The target is a DUF1292 domain-containing protein from an unclassified Ammoniphilus, possibly just one domain of it.

Target sequence: MLIAQKQYEKMAEGGSRRLFDFEGYRLLDAVDSEDHQSYILIDYDEDHFHSITLKEAYGLVAIYLSVQNGDVFEQTILDAIEQVIEKKTT

Starting nanobody, numbered sequentially along the chain: QVKLQESGGGLVQPGGSLRLSCASSVPVSSIFRIGWYRQAPGKQRELVAGINSKGSTGYADSVKGRFTISRDDAKNTVFLQMNSLTTEDTAVYYCNALRYRGDDFNFYWGQGTQVTVSS

All structures and outcomes here are computed rather than measured, so real binding may differ.

Step 1 makes two substitutions in the binder's CDR2, N52R and K54H. N52 hydrogen-bonds to target D79, and K54 forms a salt bridge with target E82. The predicted binding outlook is strongly negative, so the starting design remains the reference. The variant has no reliable placement on the target. Arginine may be too long for the site, and mostly neutral histidine is a poor salt-bridge partner, but the two effects cannot be separated.

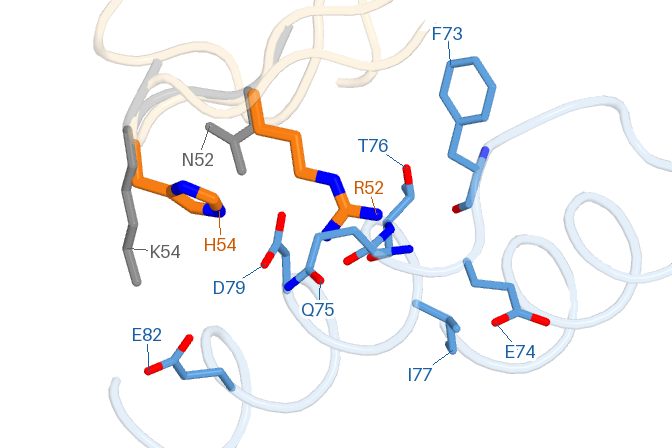
N52R and K54H, overlaid on the earlier design's pose near target D79 and E82, with old side chains gray, new ones orange and target residues blue. The close-ups each come from a single predicted structure, whose polar contacts are dashed; the description keeps to bonds found in a majority of the models.

Step 2 is L98Y in CDR3, where the leucine rests against target I63. Against the reference, the variant loses heavily on predicted affinity, and its binding mode is uncertain. A large ring with a polar tip probably fits this hydrophobic spot poorly.

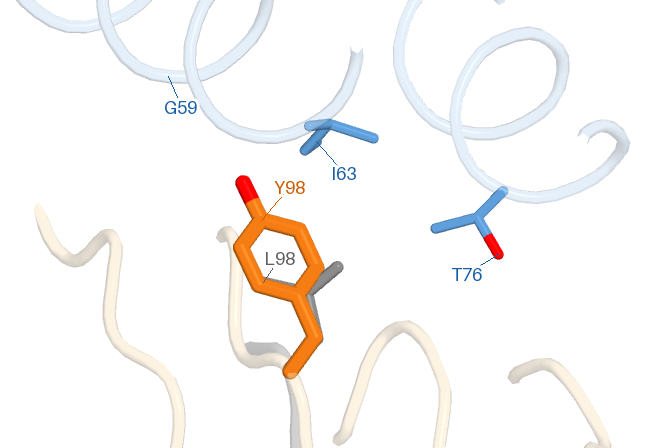
L98Y beside target G59, I63 and T76.

Step 3 pairs F32W in CDR1 with G58I in CDR2. F32 lies against target D79, A80 and Q83, while G58 grazes target F73. With these substitutions, predicted affinity falls sharply. No dependable complex emerges; both add bulk, and either could crowd the interface.

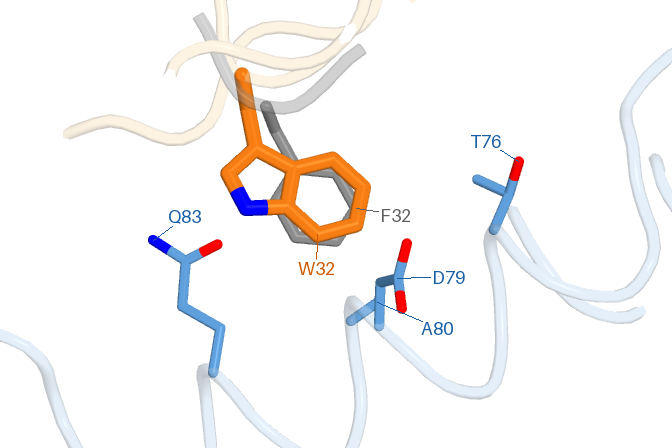
F32W near target D79, A80 and Q83.

Step 4 combines G50A in CDR2 with L98S. G50 only brushes target F73, and L98 contacts target I63. The bottom line is much poorer predicted binding, with no settled pose. Serine presumably gives up the hydrophobic contact, though the methyl added at position 50 may also matter.

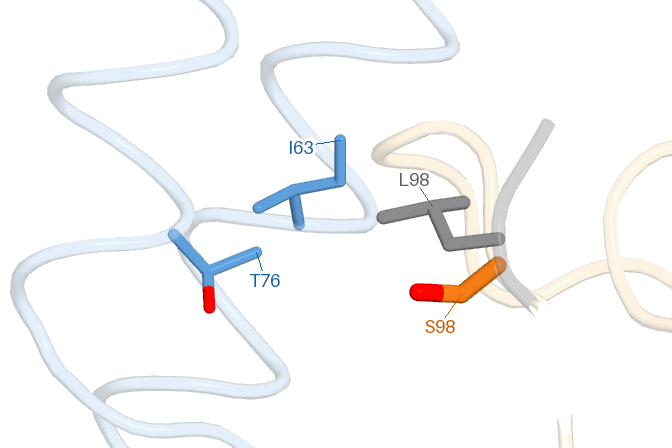
L98S, overlaid on the earlier design's pose near target I63 and T76.

Step 5 is F105M in CDR3. The phenylalanine covers target G59, I63, A80 and V84, a nonpolar patch formed by two helices. Predicted binding after this substitution is greatly reduced, and the binder's position is unresolved. Flexible methionine likely cannot replace a flat ring over the shallow surface that glycine and alanine leave.

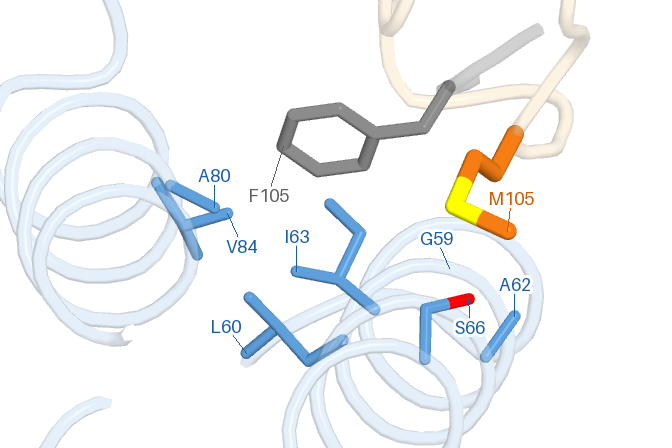
F105M among target G59, I63, A80 and V84.

Step 6 brings back F32W, now with G58Q. The original residues again meet target D79, A80 and Q83, and the edge of target F73, respectively. The predicted outlook is negative, though less so than in step 3. Glutamine thus seems less damaging than isoleucine at 58, but the pose is still uncertain and tryptophan is never tested alone.

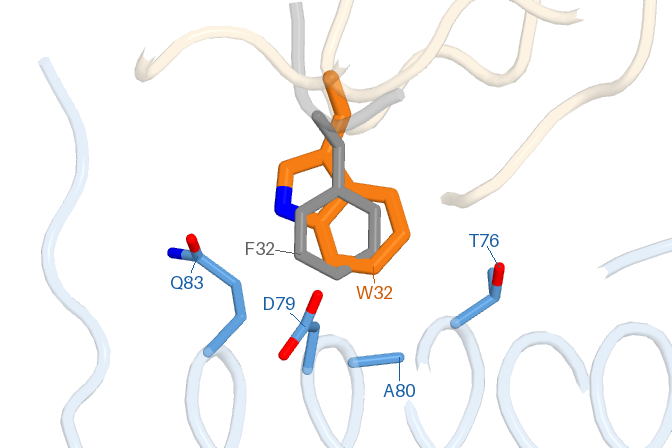
F32W alongside target T76, D79, A80 and Q83.

Step 7 is D104E in CDR3, where the aspartate leans against target K55. Against the reference, the variant wins on predicted affinity and becomes the new reference. E104 keeps the contact and adds a salt bridge with K55. The extra methylene probably brings the carboxylate within reach of the lysine's amino group.

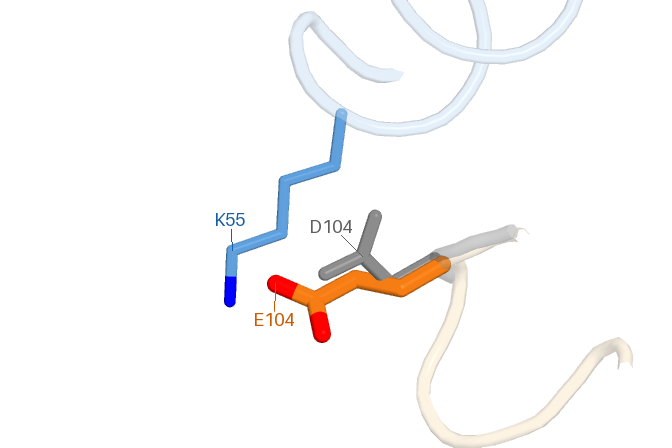
D104E next to target K55.

Step 8 joins F32S with Y59A in CDR2. F32 sits on target D79, A80 and Q83, and binder Y59 skims target F73. With this pair, predicted affinity drops steeply, and the complex is poorly defined. Both side chains shrink, and lost packing at 32 is a plausible cause, since Y59 touches so little.

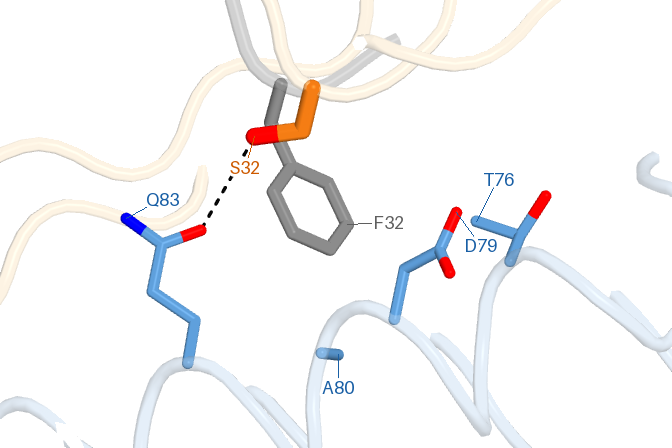
F32S near target D79, A80 and Q83.

Step 9 is Y59T alone, replacing the tyrosine that skims target F73. The bottom line is essentially unaffected predicted binding, and the reference stays. Threonine makes the same marginal contact, which suggests the ring contributes little to the interface.

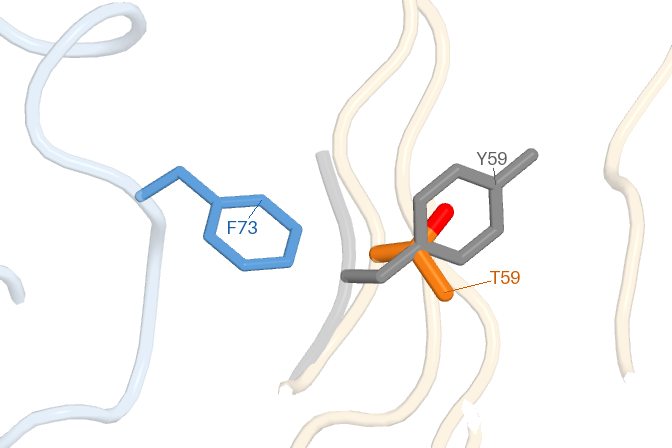
Y59T beside target F73.

Step 10 introduces L98I and F105I. Both original residues touch target I63, and F105 also covers target G59, A80 and V84. Predicted binding afterwards is much reduced, with no trustworthy pose. Both positions stay hydrophobic, so shape seems to matter: isoleucine branches close to the backbone and may fit badly at either site.

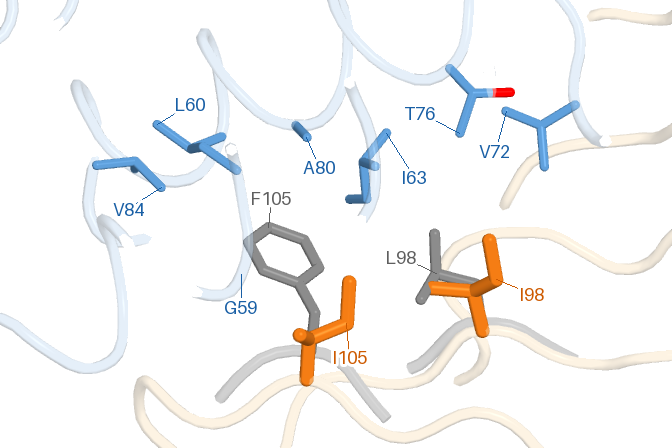
L98I and F105I facing target G59, I63, A80 and V84.

Step 11 couples K54L with F105I, replacing the salt-bridge partner of target E82 and the ring over the nonpolar patch. The predicted outlook is strongly negative, and the binder cannot be placed with confidence. Leucine cannot pair with a carboxylate, but the loss of F105 could explain the result by itself, as step 5 suggests.

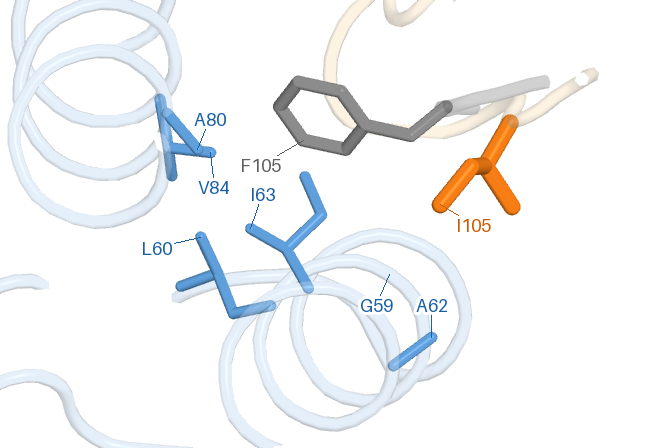
F105I over target G59, I63, A80 and V84.

Step 12 is N52S, replacing the asparagine that hydrogen-bonds to target D79. The variant roughly ties with the reference on predicted affinity and is not carried forward. Serine loses the hydrogen bond and hardly reaches D79. That bond therefore looks dispensable, so its loss alone is unlikely to explain step 1.

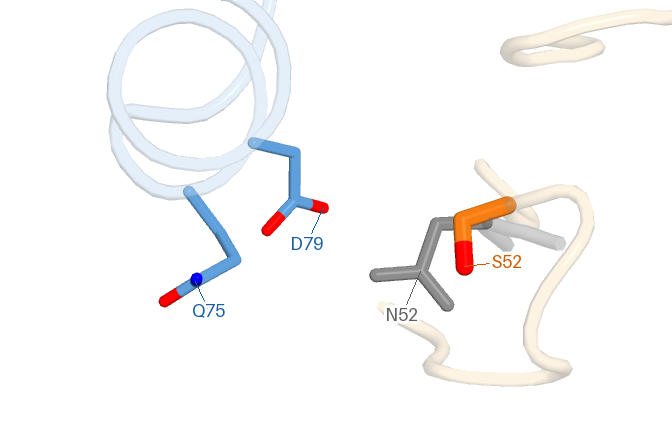
N52S near target Q75 and D79.

Step 13 makes Y100F and E104L in CDR3. Y100 hydrogen-bonds to target E56 and contacts target Q83, while E104 forms the salt bridge with target K55. With these substitutions, predicted affinity falls a long way, and no clear binding mode remains. The pair removes a hydroxyl and a carboxylate facing adjacent charged target residues, and either loss may be responsible.

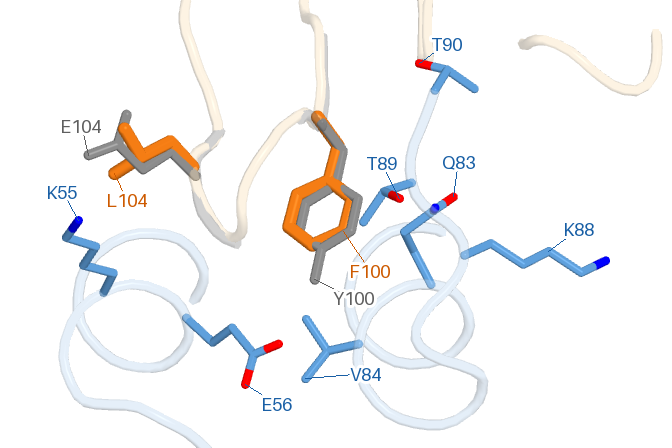
Y100F and E104L near target K55, E56 and Q83.

Step 14 combines R33V in CDR1 with S56T in CDR2. R33 lightly touches target V72 and T76, and S56 has no steady contact. The bottom line is greatly improved predicted binding, and this variant becomes the reference. V33 grazes target T76 and D79, and binder T56 just reaches target Q75. Elsewhere, binder N52 settles against D79. Binder D103 gains a hydrogen bond to target T53 and contact with target K55, and loses a close like-charge approach to target E56. The substituted residues touch too little to explain the gain directly. Removing a long, charged arginine may let the binder seat better, but neither substitution is tested alone.

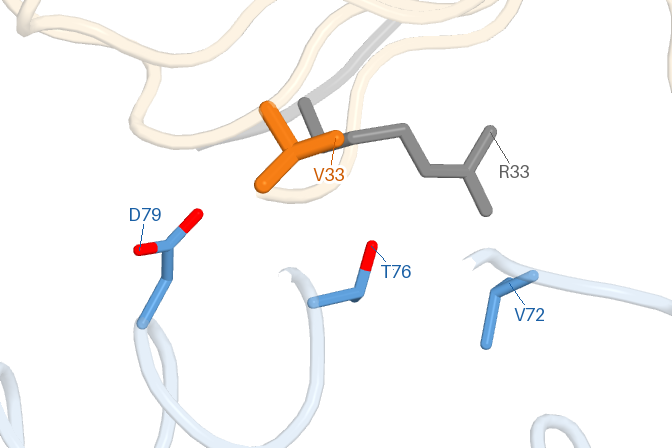
R33V near target V72, T76 and D79.

Step 15 makes S30D and F32L in CDR1. S30 has no lasting target contact, and F32 lies against target D79, A80 and Q83. Predicted binding after the pair is improved, and both substitutions enter the reference. D30 also makes no steady contact, while L32 keeps D79 and A80 but lets go of Q83. Binder V33 now rests firmly on target T76. Binder D103 loses its contacts with target T53 and K55, and its charge again sits near target E56. These mixed changes do not clearly explain the gain, though a more compact hydrophobic residue at 32 may help CDR1 settle against the helix.

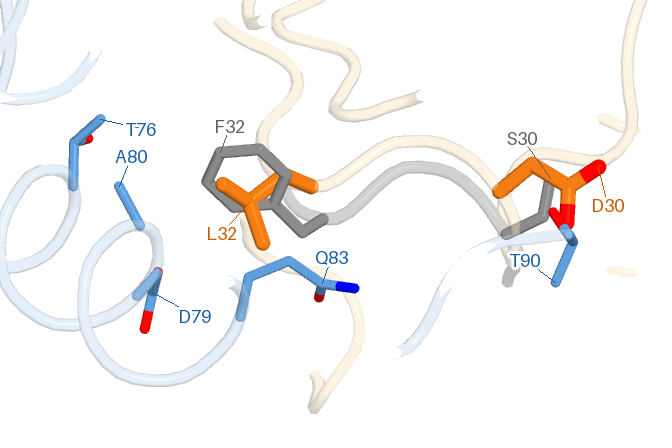
F32L and S30D with target T76, D79, A80 and Q83.

Step 16 pairs N52T with D103G. N52 contacts and hydrogen-bonds to target D79. D103 lies against target E56 and shares a backbone-to-backbone hydrogen bond with it, despite their like charges. The predicted outlook is strongly negative, so the reference stands. T52 keeps the contact with D79 but not the hydrogen bond. G103 loses the backbone bond and only brushes target T53, K55 and E56. Since serine is tolerated at 52 in an earlier design, glycine is the likelier cause, perhaps by loosening CDR3, although threonine's branching could contribute.

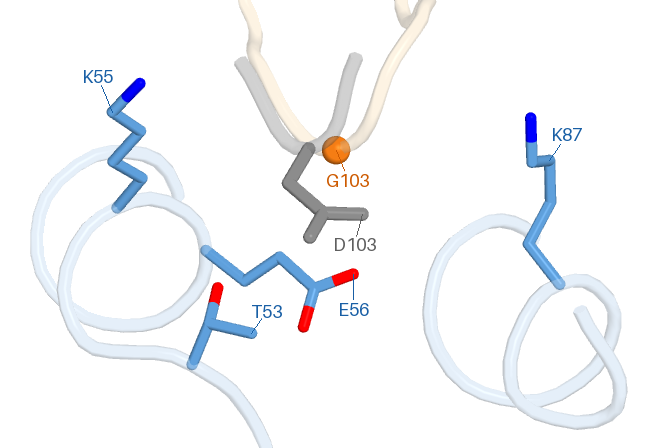
D103G near target T53, K55 and E56.

The best design comes from step 15 and carries S30D, F32L, R33V, S56T and D104E. Its modelled interface is confident, and its predicted binding is far better than at the start.

Final sequence: QVKLQESGGGLVQPGGSLRLSCASSVPVSDILVIGWYRQAPGKQRELVAGINSKGTTGYADSVKGRFTISRDDAKNTVFLQMNSLTTEDTAVYYCNALRYRGDEFNFYWGQGTQVTVSS

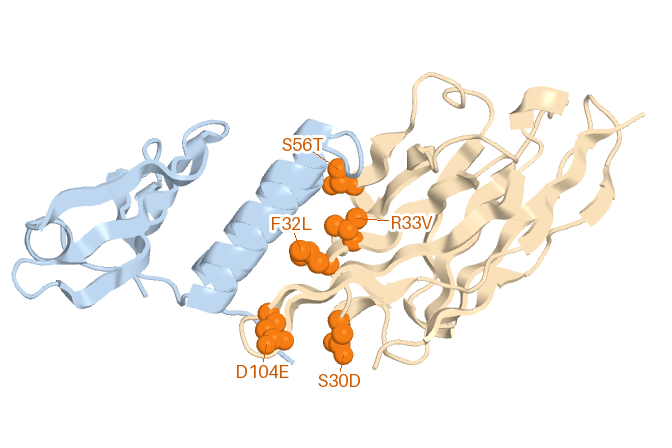
The whole final complex, with the target pale blue, the binder pale orange and side chains that differ from the start as orange spheres.

The predictions favor a hydrophobic core with closely matched shapes. Binder F105 covers target G59, L60, I63, A80 and V84, and binder L98 also meets I63. Every variant that replaces either fares much worse, so keep the flat ring and the leucine. Binder L47 and F107 contact target V72, with L47 also reaching F73, and binder Y37 hydrogen-bonds to the backbone of target D71.

Along the target helix bearing Q75, T76, D79 and A80, the favored side chains are compact: leucine at binder position 32, valine at 33 and threonine at 56, though each arrives with a second substitution. Asparagine and serine both suit binder position 52, and position 59 accepts threonine in place of tyrosine.

Around the core, the predictions favor matched polar partners. Binder E104 reaches target K55 better than aspartate does, binder K54 pairs with target E82, and target E56 hydrogen-bonds to binder Y100 and to the backbone of D103. On the weaker evidence of paired substitutions, avoid removing these polar groups, placing tryptophan or serine at 32, adding bulk at 58, or putting glycine at 103.